What a DUF2007 domain asks of a two-helix minibinder

The target is a DUF2007 domain-containing protein from Bacteroidota, and the binder is a 93-residue minibinder. No laboratory binding data enter this account: structures and outcomes alike are computed, so every effect described is a prediction.

Target sequence: MESDWQVVYSTDKEYIAEMIKALLEDNEMDAFIMNKKDSFYVTIGDIEIYVKRDDLLKAKLLINNSGFE
Starting design: MSEKEKKKKKEKAEKYKKEIEFLKEFIAVARKQIRKAEKEIEDAESSGGGGAGSEIRLLQKAINNLKILIRLALRVLRKFKKEAERAAEELAQ

Predicted starting complex, target first:
Amino acid sequence: MESDWQVVYSTDKEYIAEMIKALLEDNEMDAFIMNKKDSFYVTIGDIEIYVKRDDLLKAKLLINNSGFE
Amino acid sequence: MSEKEKKKKKEKAEKYKKEIEFLKEFIAVARKQIRKAEKEIEDAESSGGGGAGSEIRLLQKAINNLKILIRLALRVLRKFKKEAERAAEELAQ
């Protein structure tokens, strides 16, 4: 079964993205950050956190329960 | 190192200093919320009532979540301080 990467969270704060990545990794989920703010062609760019498709629901629930908003 | 590279590293160091201040404020707010929740637990324990136990459990869960957030924030704070120090050190060379 192939895995693909899905956006689980977007933020305009780099420290929030790093905290979420660390949270997901502490819960044994792979995560990476894509910072679209550094692109010449993306002016509305948020910092996006990606997880594997199979982890998407678990990650969304974990983030929501942690109170980052 | 070119002047363009020096400017880019200076801007990177300033960015991390700004992010560090955001993290410090985040931690301060989270700690204040913990103290508020602890006081609410004390008040609920002193008042006594049919629903006090469930209120206390919800408050304890909130405190535990805030402590997790503080630990994550402190870890990111350490990372950003290290990156800011590296950028500043490279500029001084």

The starting design uses two helices joined by a glycine-rich stretch. They sit against a target helix running from Glu14 to Asp26 and against the chain's end, from Asn65 to Phe68. This surface mixes greasy residues (Tyr15, Met19, Ala22, Leu23, Phe68) with acids (Glu14, Glu18, Asp26). The binder answers in kind. On helix 1, Phe22, Leu23 and Phe26 lie against the target's Tyr15, Lys15 forms a salt bridge with Glu14, and Glu19 hydrogen-bonds to the backbone of Tyr15. On helix 2, Leu69, Leu72, Ala73, Val76 and Phe80 supply the greasy contacts, while Arg75 pairs with Asp26 and Lys79 with Glu18. Asn65 hydrogen-bonds to the backbone of the target's own Asn65.

Each design below changes the best sequence so far, called the parent sequence.

1. What happens with methionine in place of Lys15 on helix 1 and phenylalanine in place of Leu69 on helix 2? Result: this design is far less likely to bind, by the model, and the parent sequence stays. Lys15 had a salt bridge with the target's Glu14, and Leu69 lay against Met19, Ser66 and Phe68. The model finds no trustworthy pose for the new pair. Methionine has no charge to offer Glu14, which may be part of the trouble, but the two swaps cannot be separated.

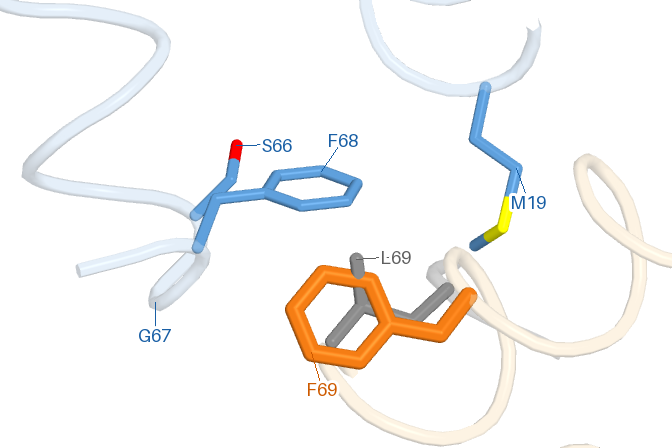
Phenylalanine in place of Leu69 near the target's Met19, Ser66, Gly67 and Phe68, with the old side chain gray, the new one orange and the target's residues blue. Throughout, dashed lines are the polar contacts of just the one model drawn; some don't hold up in repeat predictions, and the text doesn't count them.

2. How does the interface take arginine in place of Glu19 on helix 1 together with phenylalanine in place of Leu72 on helix 2? Result: the pair is predicted to be very harmful, so the parent sequence is unchanged. Glu19 had been hydrogen-bonding to the backbone of the target's Tyr15, and Leu72 had been nestled against Met19, Ala22 and Leu23. Neither new contact can be read, because the predicted pose is unreliable. Phenylalanine's extra bulk may not suit the spot leucine filled, though arginine could share the blame.

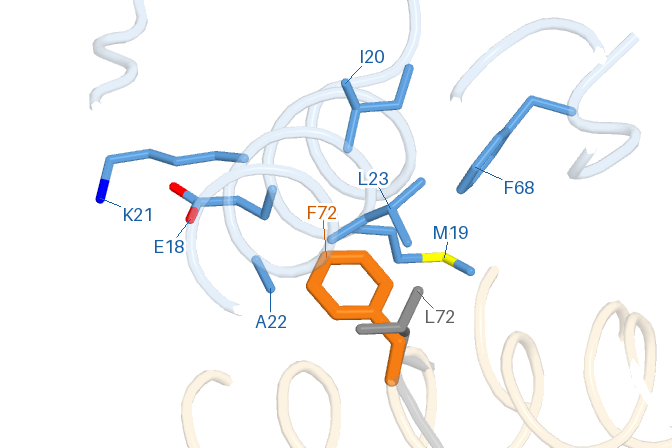
Phenylalanine in place of Leu72, laid onto the earlier design's pose, near the target's Met19, Ala22, Leu23 and Phe68.

3. What do three swaps do together: arginine in place of Lys7, glycine in place of Phe22, both on helix 1, and alanine in place of Arg86 on helix 2? Result: computed binding goes up plainly, and this design becomes the parent sequence. Positions 7 and 86 have no steady target contact before or after. Phe22 had leaned on the target's Tyr15, which Gly22 only grazes. Meanwhile, Glu19 gains contact with Glu14, including a hydrogen bond to its backbone. Those contacts only partly explain the gain, but the large aromatic at position 22 evidently isn't essential in the model.

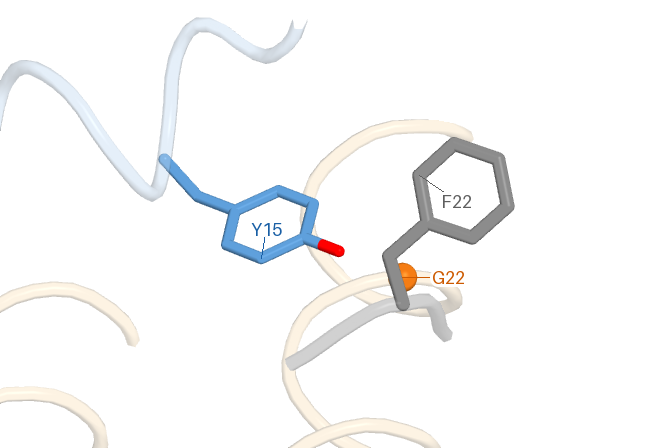
Glycine in place of Phe22 beside the target's Tyr15.

4. Can the new parent take isoleucine in place of Glu19, tyrosine in place of Gly22 and tryptophan in place of Phe80? Result: the trio is predicted to be harmful, by a wide margin, and is dropped. Glu19 had hydrogen-bonded to the backbones of the target's Glu14 and Tyr15, despite its like charge near Glu14. Phe80 had covered Glu14, Tyr15 and Glu18, while Gly22 did little. The model can't place the new side chains with confidence. Isoleucine's side chain cannot hydrogen-bond, a likely cost, but any of the three could matter.

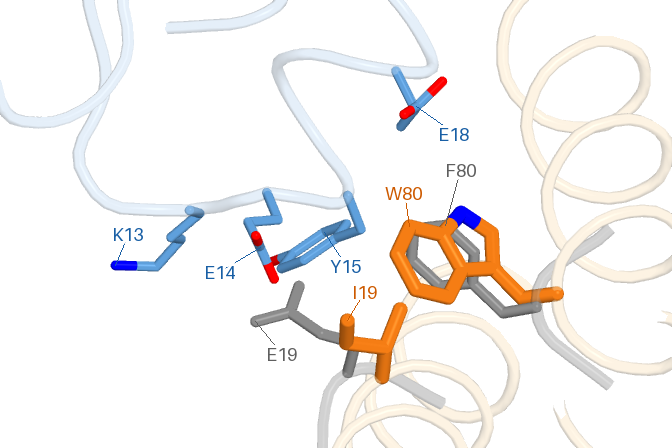
Isoleucine in place of Glu19 and tryptophan in place of Phe80 near the target's Lys13, Glu14, Tyr15 and Glu18.

5. What if three helix 2 positions change at once, with isoleucine in place of Leu72, histidine in place of Val76 and tyrosine in place of Phe80? Result: by the model, this design is much less likely to bind, and the parent sequence holds. Leu72 had touched the target's Met19, Ala22 and Leu23; Val76 had touched Tyr15, Glu18 and Met19; Phe80 had touched Glu14, Tyr15 and Glu18. No dependable pose replaces them. Histidine is larger and more polar than valine, which may disturb the greasy middle, but the blame is shared among three swaps.

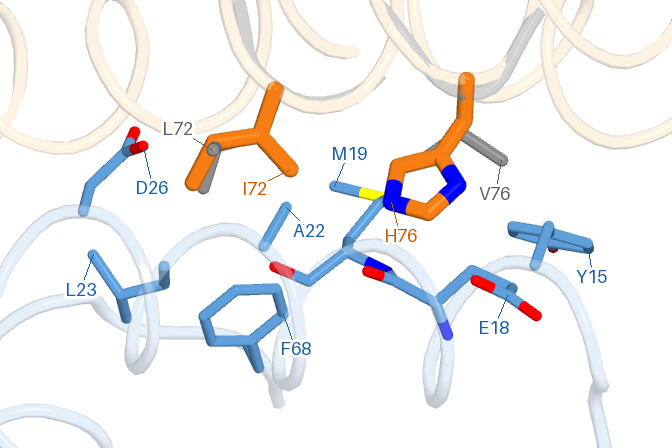
Isoleucine in place of Leu72 and histidine in place of Val76, laid onto the earlier design's pose, near the target's Tyr15, Met19, Ala22 and Leu23.

6. How do glutamine in place of Arg75 and isoleucine in place of Val76, neighbors on helix 2, fare? Result: computed binding goes down sharply, leaving the parent sequence as it was. Arg75 had a salt bridge with the target's Asp26, and Val76 sat against Tyr15, Glu18 and Met19. The new pose is too uncertain to interpret. Glutamine carries no charge, so it cannot replace the salt bridge, and that is a plausible reason. Isoleucine adds only a little bulk, yet it cannot be cleared.

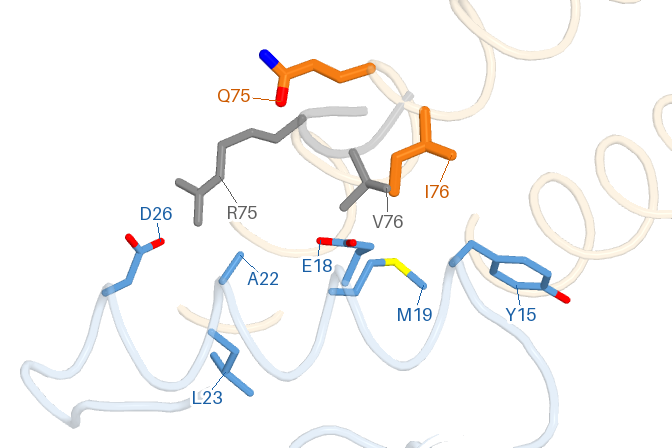
Glutamine in place of Arg75 and isoleucine in place of Val76 near the target's Tyr15, Glu18, Met19 and Asp26.

7. What follows from arginine in place of Leu69 and valine in place of Ala73, both on helix 2? Result: the swaps are predicted to be harmful, and strongly so; neither is kept. In the parent, Leu69 rested against the target's Met19 and Phe68, and Ala73 against Met19. The altered design has no pose worth reading for contacts. Arginine brings a charge to a greasy spot, which probably costs something, while valine adds bulk where alanine was small.

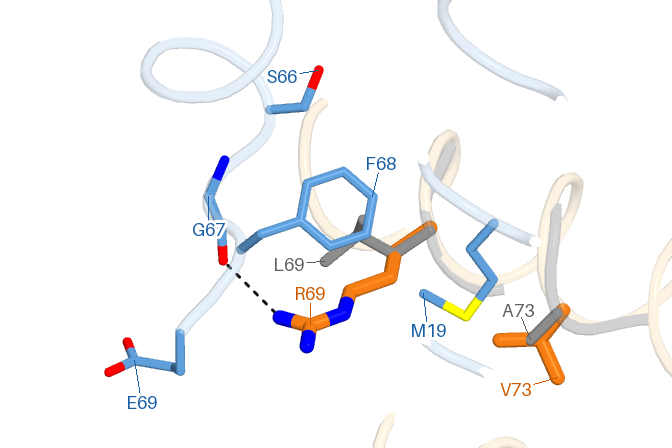
Arginine in place of Leu69 and valine in place of Ala73 near the target's Met19, Ser66, Gly67 and Phe68.

8. Does the interface accept arginine in place of Lys15 on helix 1 along with alanine in place of Val76 on helix 2? Result: far from better, this design is much less likely to bind, by the model, and the parent sequence remains. Lys15 had its salt bridge with the target's Glu14, and Val76 its contacts with Tyr15, Glu18 and Met19. The model no longer commits to a pose. Arginine keeps the positive charge, so the smaller alanine, leaving less to fill the greasy center, is the likelier suspect.

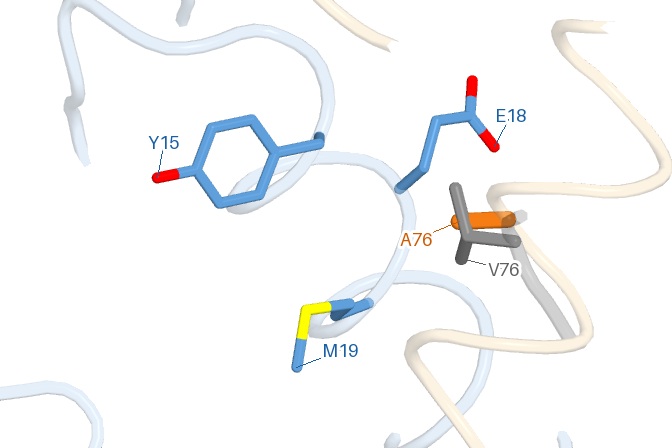
Alanine in place of Val76 near the target's Tyr15, Glu18 and Met19.

9. What comes of leucine in place of Phe26 on helix 1, with threonine in place of Asn65 and phenylalanine in place of Leu69 on helix 2? Result: computed binding falls a long way, and the parent sequence is retained. Here the contacts can be compared. Phe26 had touched the target's Tyr15, Ile16 and Met19, whereas Leu26 keeps only Tyr15. Thr65 gives up the hydrogen bond to the backbone of the target's Asn65 and touches Ser66 instead. Phe69 still meets Met19 and Phe68. The smaller reach of Leu26 may explain part of the drop, but no swap is isolated.

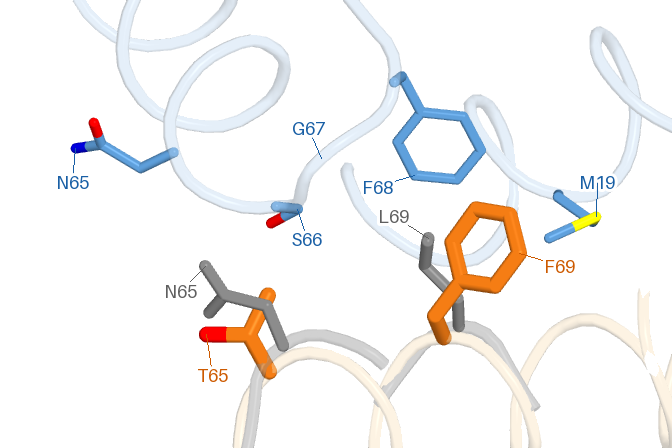
Threonine in place of Asn65 and phenylalanine in place of Leu69 near the target's Met19, Asn65, Ser66 and Phe68.

10. What changes with arginine in place of Lys15 and asparagine in place of Glu19, both on helix 1? Result: the pair is predicted to be helpful, a plain gain, and it becomes the parent sequence. Arg15 keeps the salt bridge with the target's Glu14. Asn19 hydrogen-bonds to Glu14, keeps the bond to the backbone of Tyr15 and rests against Tyr15, although Val76 loses its contact there. Asparagine removes a negative charge that sat close to Glu14, a likely source of the gain, but arginine may contribute too.

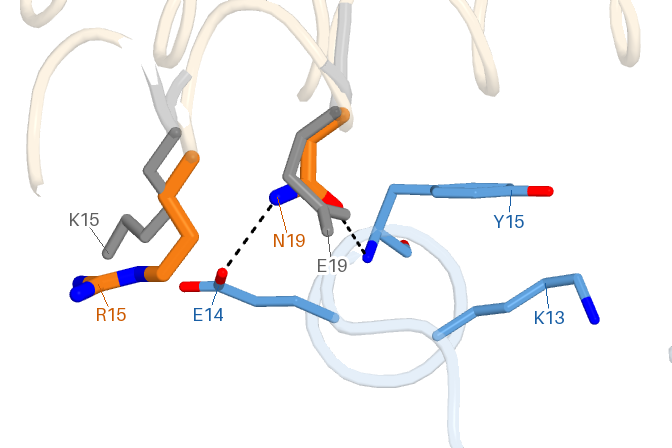
Arginine in place of Lys15 and asparagine in place of Glu19 near the target's Lys13, Glu14 and Tyr15.

11. How does the updated parent respond to tyrosine in place of Asn19 and asparagine in place of Leu72? Result: the response is predicted to be harmful, and the drop is large, so both swaps are discarded. Asn19 had its hydrogen bonds to the target's Glu14 and the backbone of Tyr15; Leu72 had its contacts with Met19, Ala22 and Leu23. The modelled pose is no longer reliable. A polar asparagine is a poor match for those greasy neighbors, though the much larger Tyr19 may also be at fault.

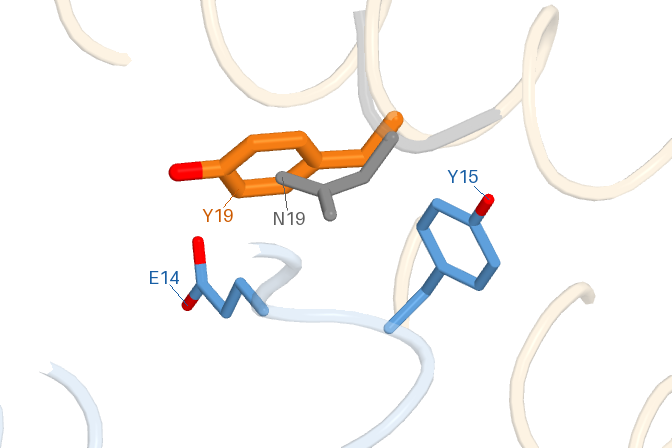
Tyrosine in place of Asn19, laid onto the earlier design's pose, near the target's Glu14 and Tyr15.

12. What if helix 1 carries glutamate in place of Asn19 and tyrosine in place of Leu23? Result: by the model, binding becomes much less likely, and the parent sequence is kept. Asn19 had been bonded to the target's Glu14 and to the backbone of Tyr15, which Leu23 also touched. With these swaps, the model offers no firm placement. Glutamate brings back a negative charge near Glu14, a reasonable suspect, while tyrosine is bulkier than leucine; the result doesn't tell them apart.

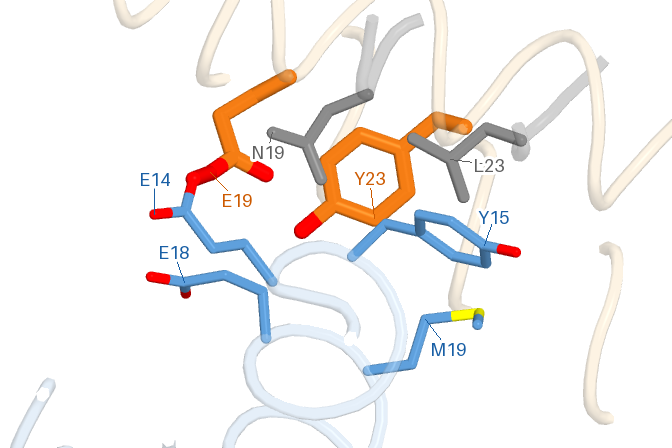
Glutamate in place of Asn19 and tyrosine in place of Leu23 near the target's Glu14, Tyr15, Glu18 and Met19.

13. Can the binder manage with methionine in place of Arg15, leucine in place of Arg75 and glutamate in place of Phe80? Result: computed binding goes down steeply, and the parent sequence stands. Arg15 had paired with the target's Glu14. Arg75 had paired with Asp26 and hydrogen-bonded to the backbone of Ala22. Phe80 had covered Glu14, Tyr15 and Glu18. No credible pose survives. The swaps remove two positive charges and add a negative one opposite an acidic surface, so poorer charge matching is the likely reason, shared among all three.

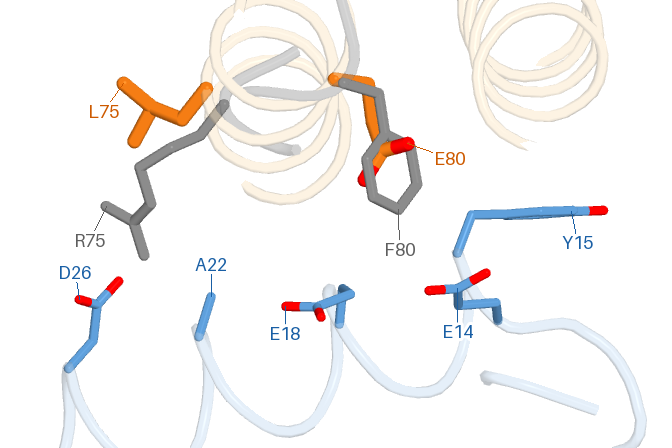
Leucine in place of Arg75 and glutamate in place of Phe80, laid onto the earlier design's pose, near the target's Glu14, Tyr15, Glu18 and Asp26.

14. How do threonine in place of Leu23 and isoleucine in place of Phe26 alter helix 1? Result: this design is less likely to bind, by the model; the drop is plain rather than large, and the parent sequence stays. Thr23 hardly reaches the target's Tyr15, which Leu23 had covered. Ile26 keeps Tyr15 and Met19 but loses Ile16. Elsewhere, Asn19 loses its contact with Tyr15 and the hydrogen bond to its backbone, and Leu72 loses Met19. Less greasy surface on helix 1 probably loosens the fit, with both swaps implicated.

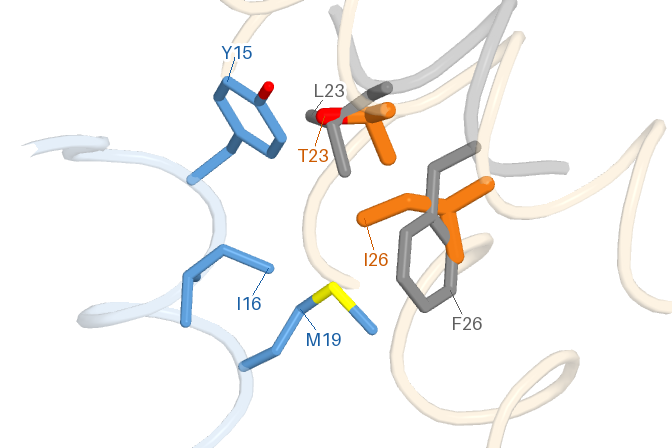
Threonine in place of Leu23 and isoleucine in place of Phe26 near the target's Tyr15, Ile16 and Met19.

15. What do methionine in place of Val76 and arginine in place of Lys79 do on helix 2? Result: together they are predicted to be harmful, with a large loss, and are not carried forward. Val76 had touched the target's Glu18 and Met19, and Lys79 had held a salt bridge with Glu18. The pose becomes too doubtful to show what replaces them. Arginine retains the positive charge, so the longer methionine may be the greater problem, but that is only an inference.

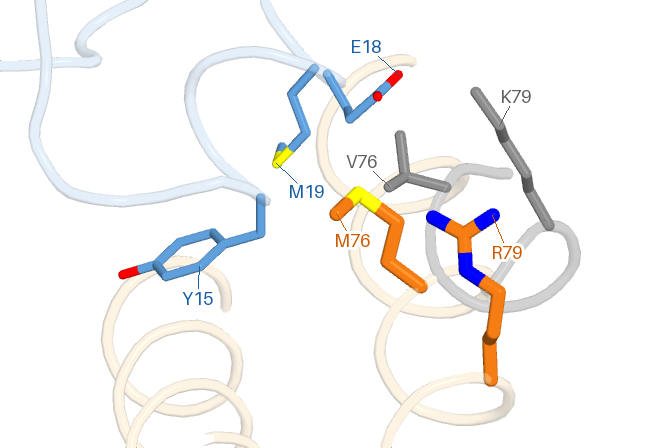
Methionine in place of Val76 and arginine in place of Lys79 near the target's Tyr15, Glu18 and Met19.

16. Will methionine in place of Arg15 and alanine in place of Leu72 be tolerated? Result: not in the model, where binding becomes far less likely, so the parent sequence is again unchanged. Arg15 had its salt bridge with the target's Glu14, and Leu72 its contacts with Met19, Ala22 and Leu23. The prediction gives no secure pose. One swap removes a charge and the other removes greasy bulk; both losses plausibly hurt, in unknown proportion.

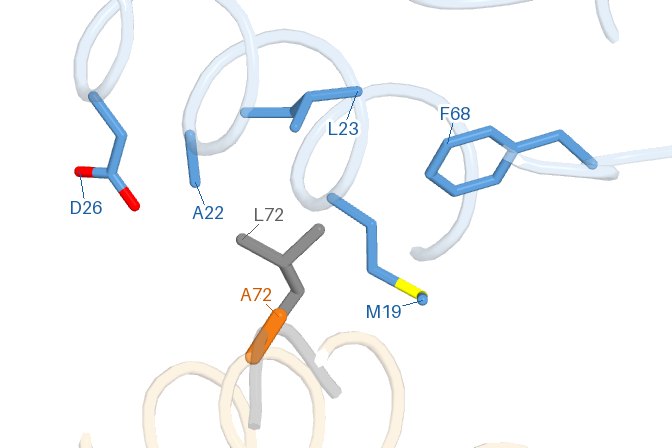
Alanine in place of Leu72, laid onto the earlier design's pose, near the target's Met19, Ala22, Leu23 and Phe68.

17. What happens with lysine in place of Gln33 on helix 1 and arginine in place of Glu83 on helix 2? Result: computed binding goes up, a plain improvement, and this design becomes the parent sequence. Position 33 has no steady target contact either way. Glu83 had none, but Arg83 forms a salt bridge with the target's Glu18, and Val76 regains Tyr15. In exchange, Leu72 loses Met19 and Arg75 loses its hydrogen bond to the backbone of Ala22. The new pairing of opposite charges is the likeliest reason, though Lys33 isn't ruled out.

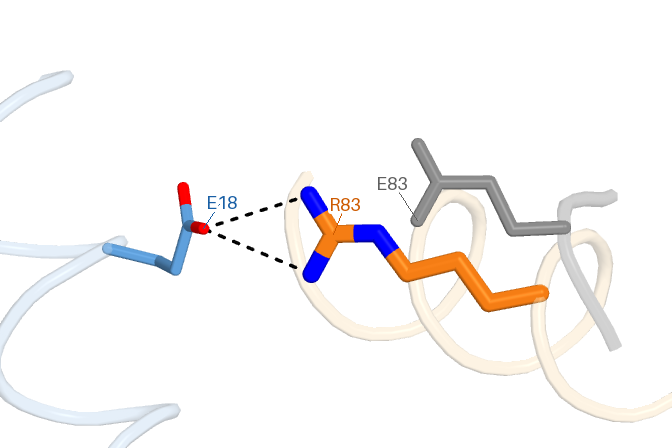
Arginine in place of Glu83 beside the target's Glu18.

That last design is the best overall, and is predicted to bind far better than the start. It carries seven swaps: Arg7, Arg15, Asn19, Gly22, Lys33, Arg83 and Ala86.

Final design: MSEKEKRKKKEKAERYKKNIEGLKEFIAVARKKIRKAEKEIEDAESSGGGGAGSEIRLLQKAINNLKILIRLALRVLRKFKKRAEAAAEELAQ

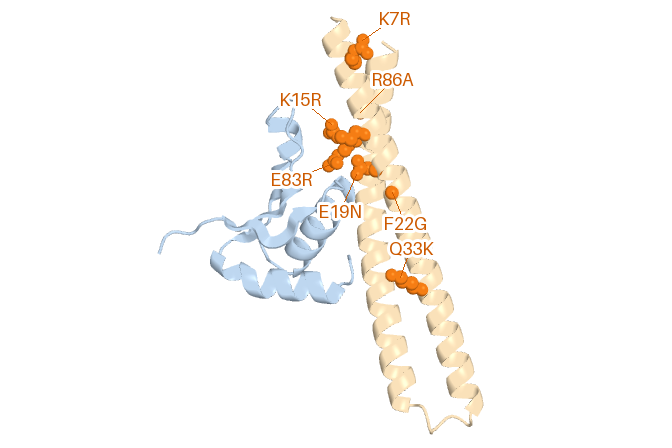
The whole final complex, with the target pale blue, the binder pale orange and the side chains that differ from the start shown as orange spheres.

What does this target want from a binder? The predictions favor a greasy core flanked by positive charge. On helix 2, Leu69, Leu72, Ala73, Val76 and Phe80 carry the core against the target's Tyr15, Met19, Ala22, Leu23 and Phe68. Every replacement tried at these positions sits in a design that fares far worse, even when it is similar in character, so the safest course is to keep them. On helix 1, Leu23 and Phe26 deserve the same care: smaller or more polar substitutes come with losses. Position 22 is different, since glycine there belongs to an improved design.

Around the core, the acids call for positive partners: Arg15 for Glu14, Arg75 for Asp26 and Arg83 for Glu18. Position 19 favors asparagine, which is compact, uncharged and able to hydrogen-bond. The things to avoid are uncharged residues at 15 and 75, negative charge near Glu14 or Glu18, and polar or poorly sized side chains in the core. Because every design combined several swaps, these are well-supported leanings within the model, not isolated effects.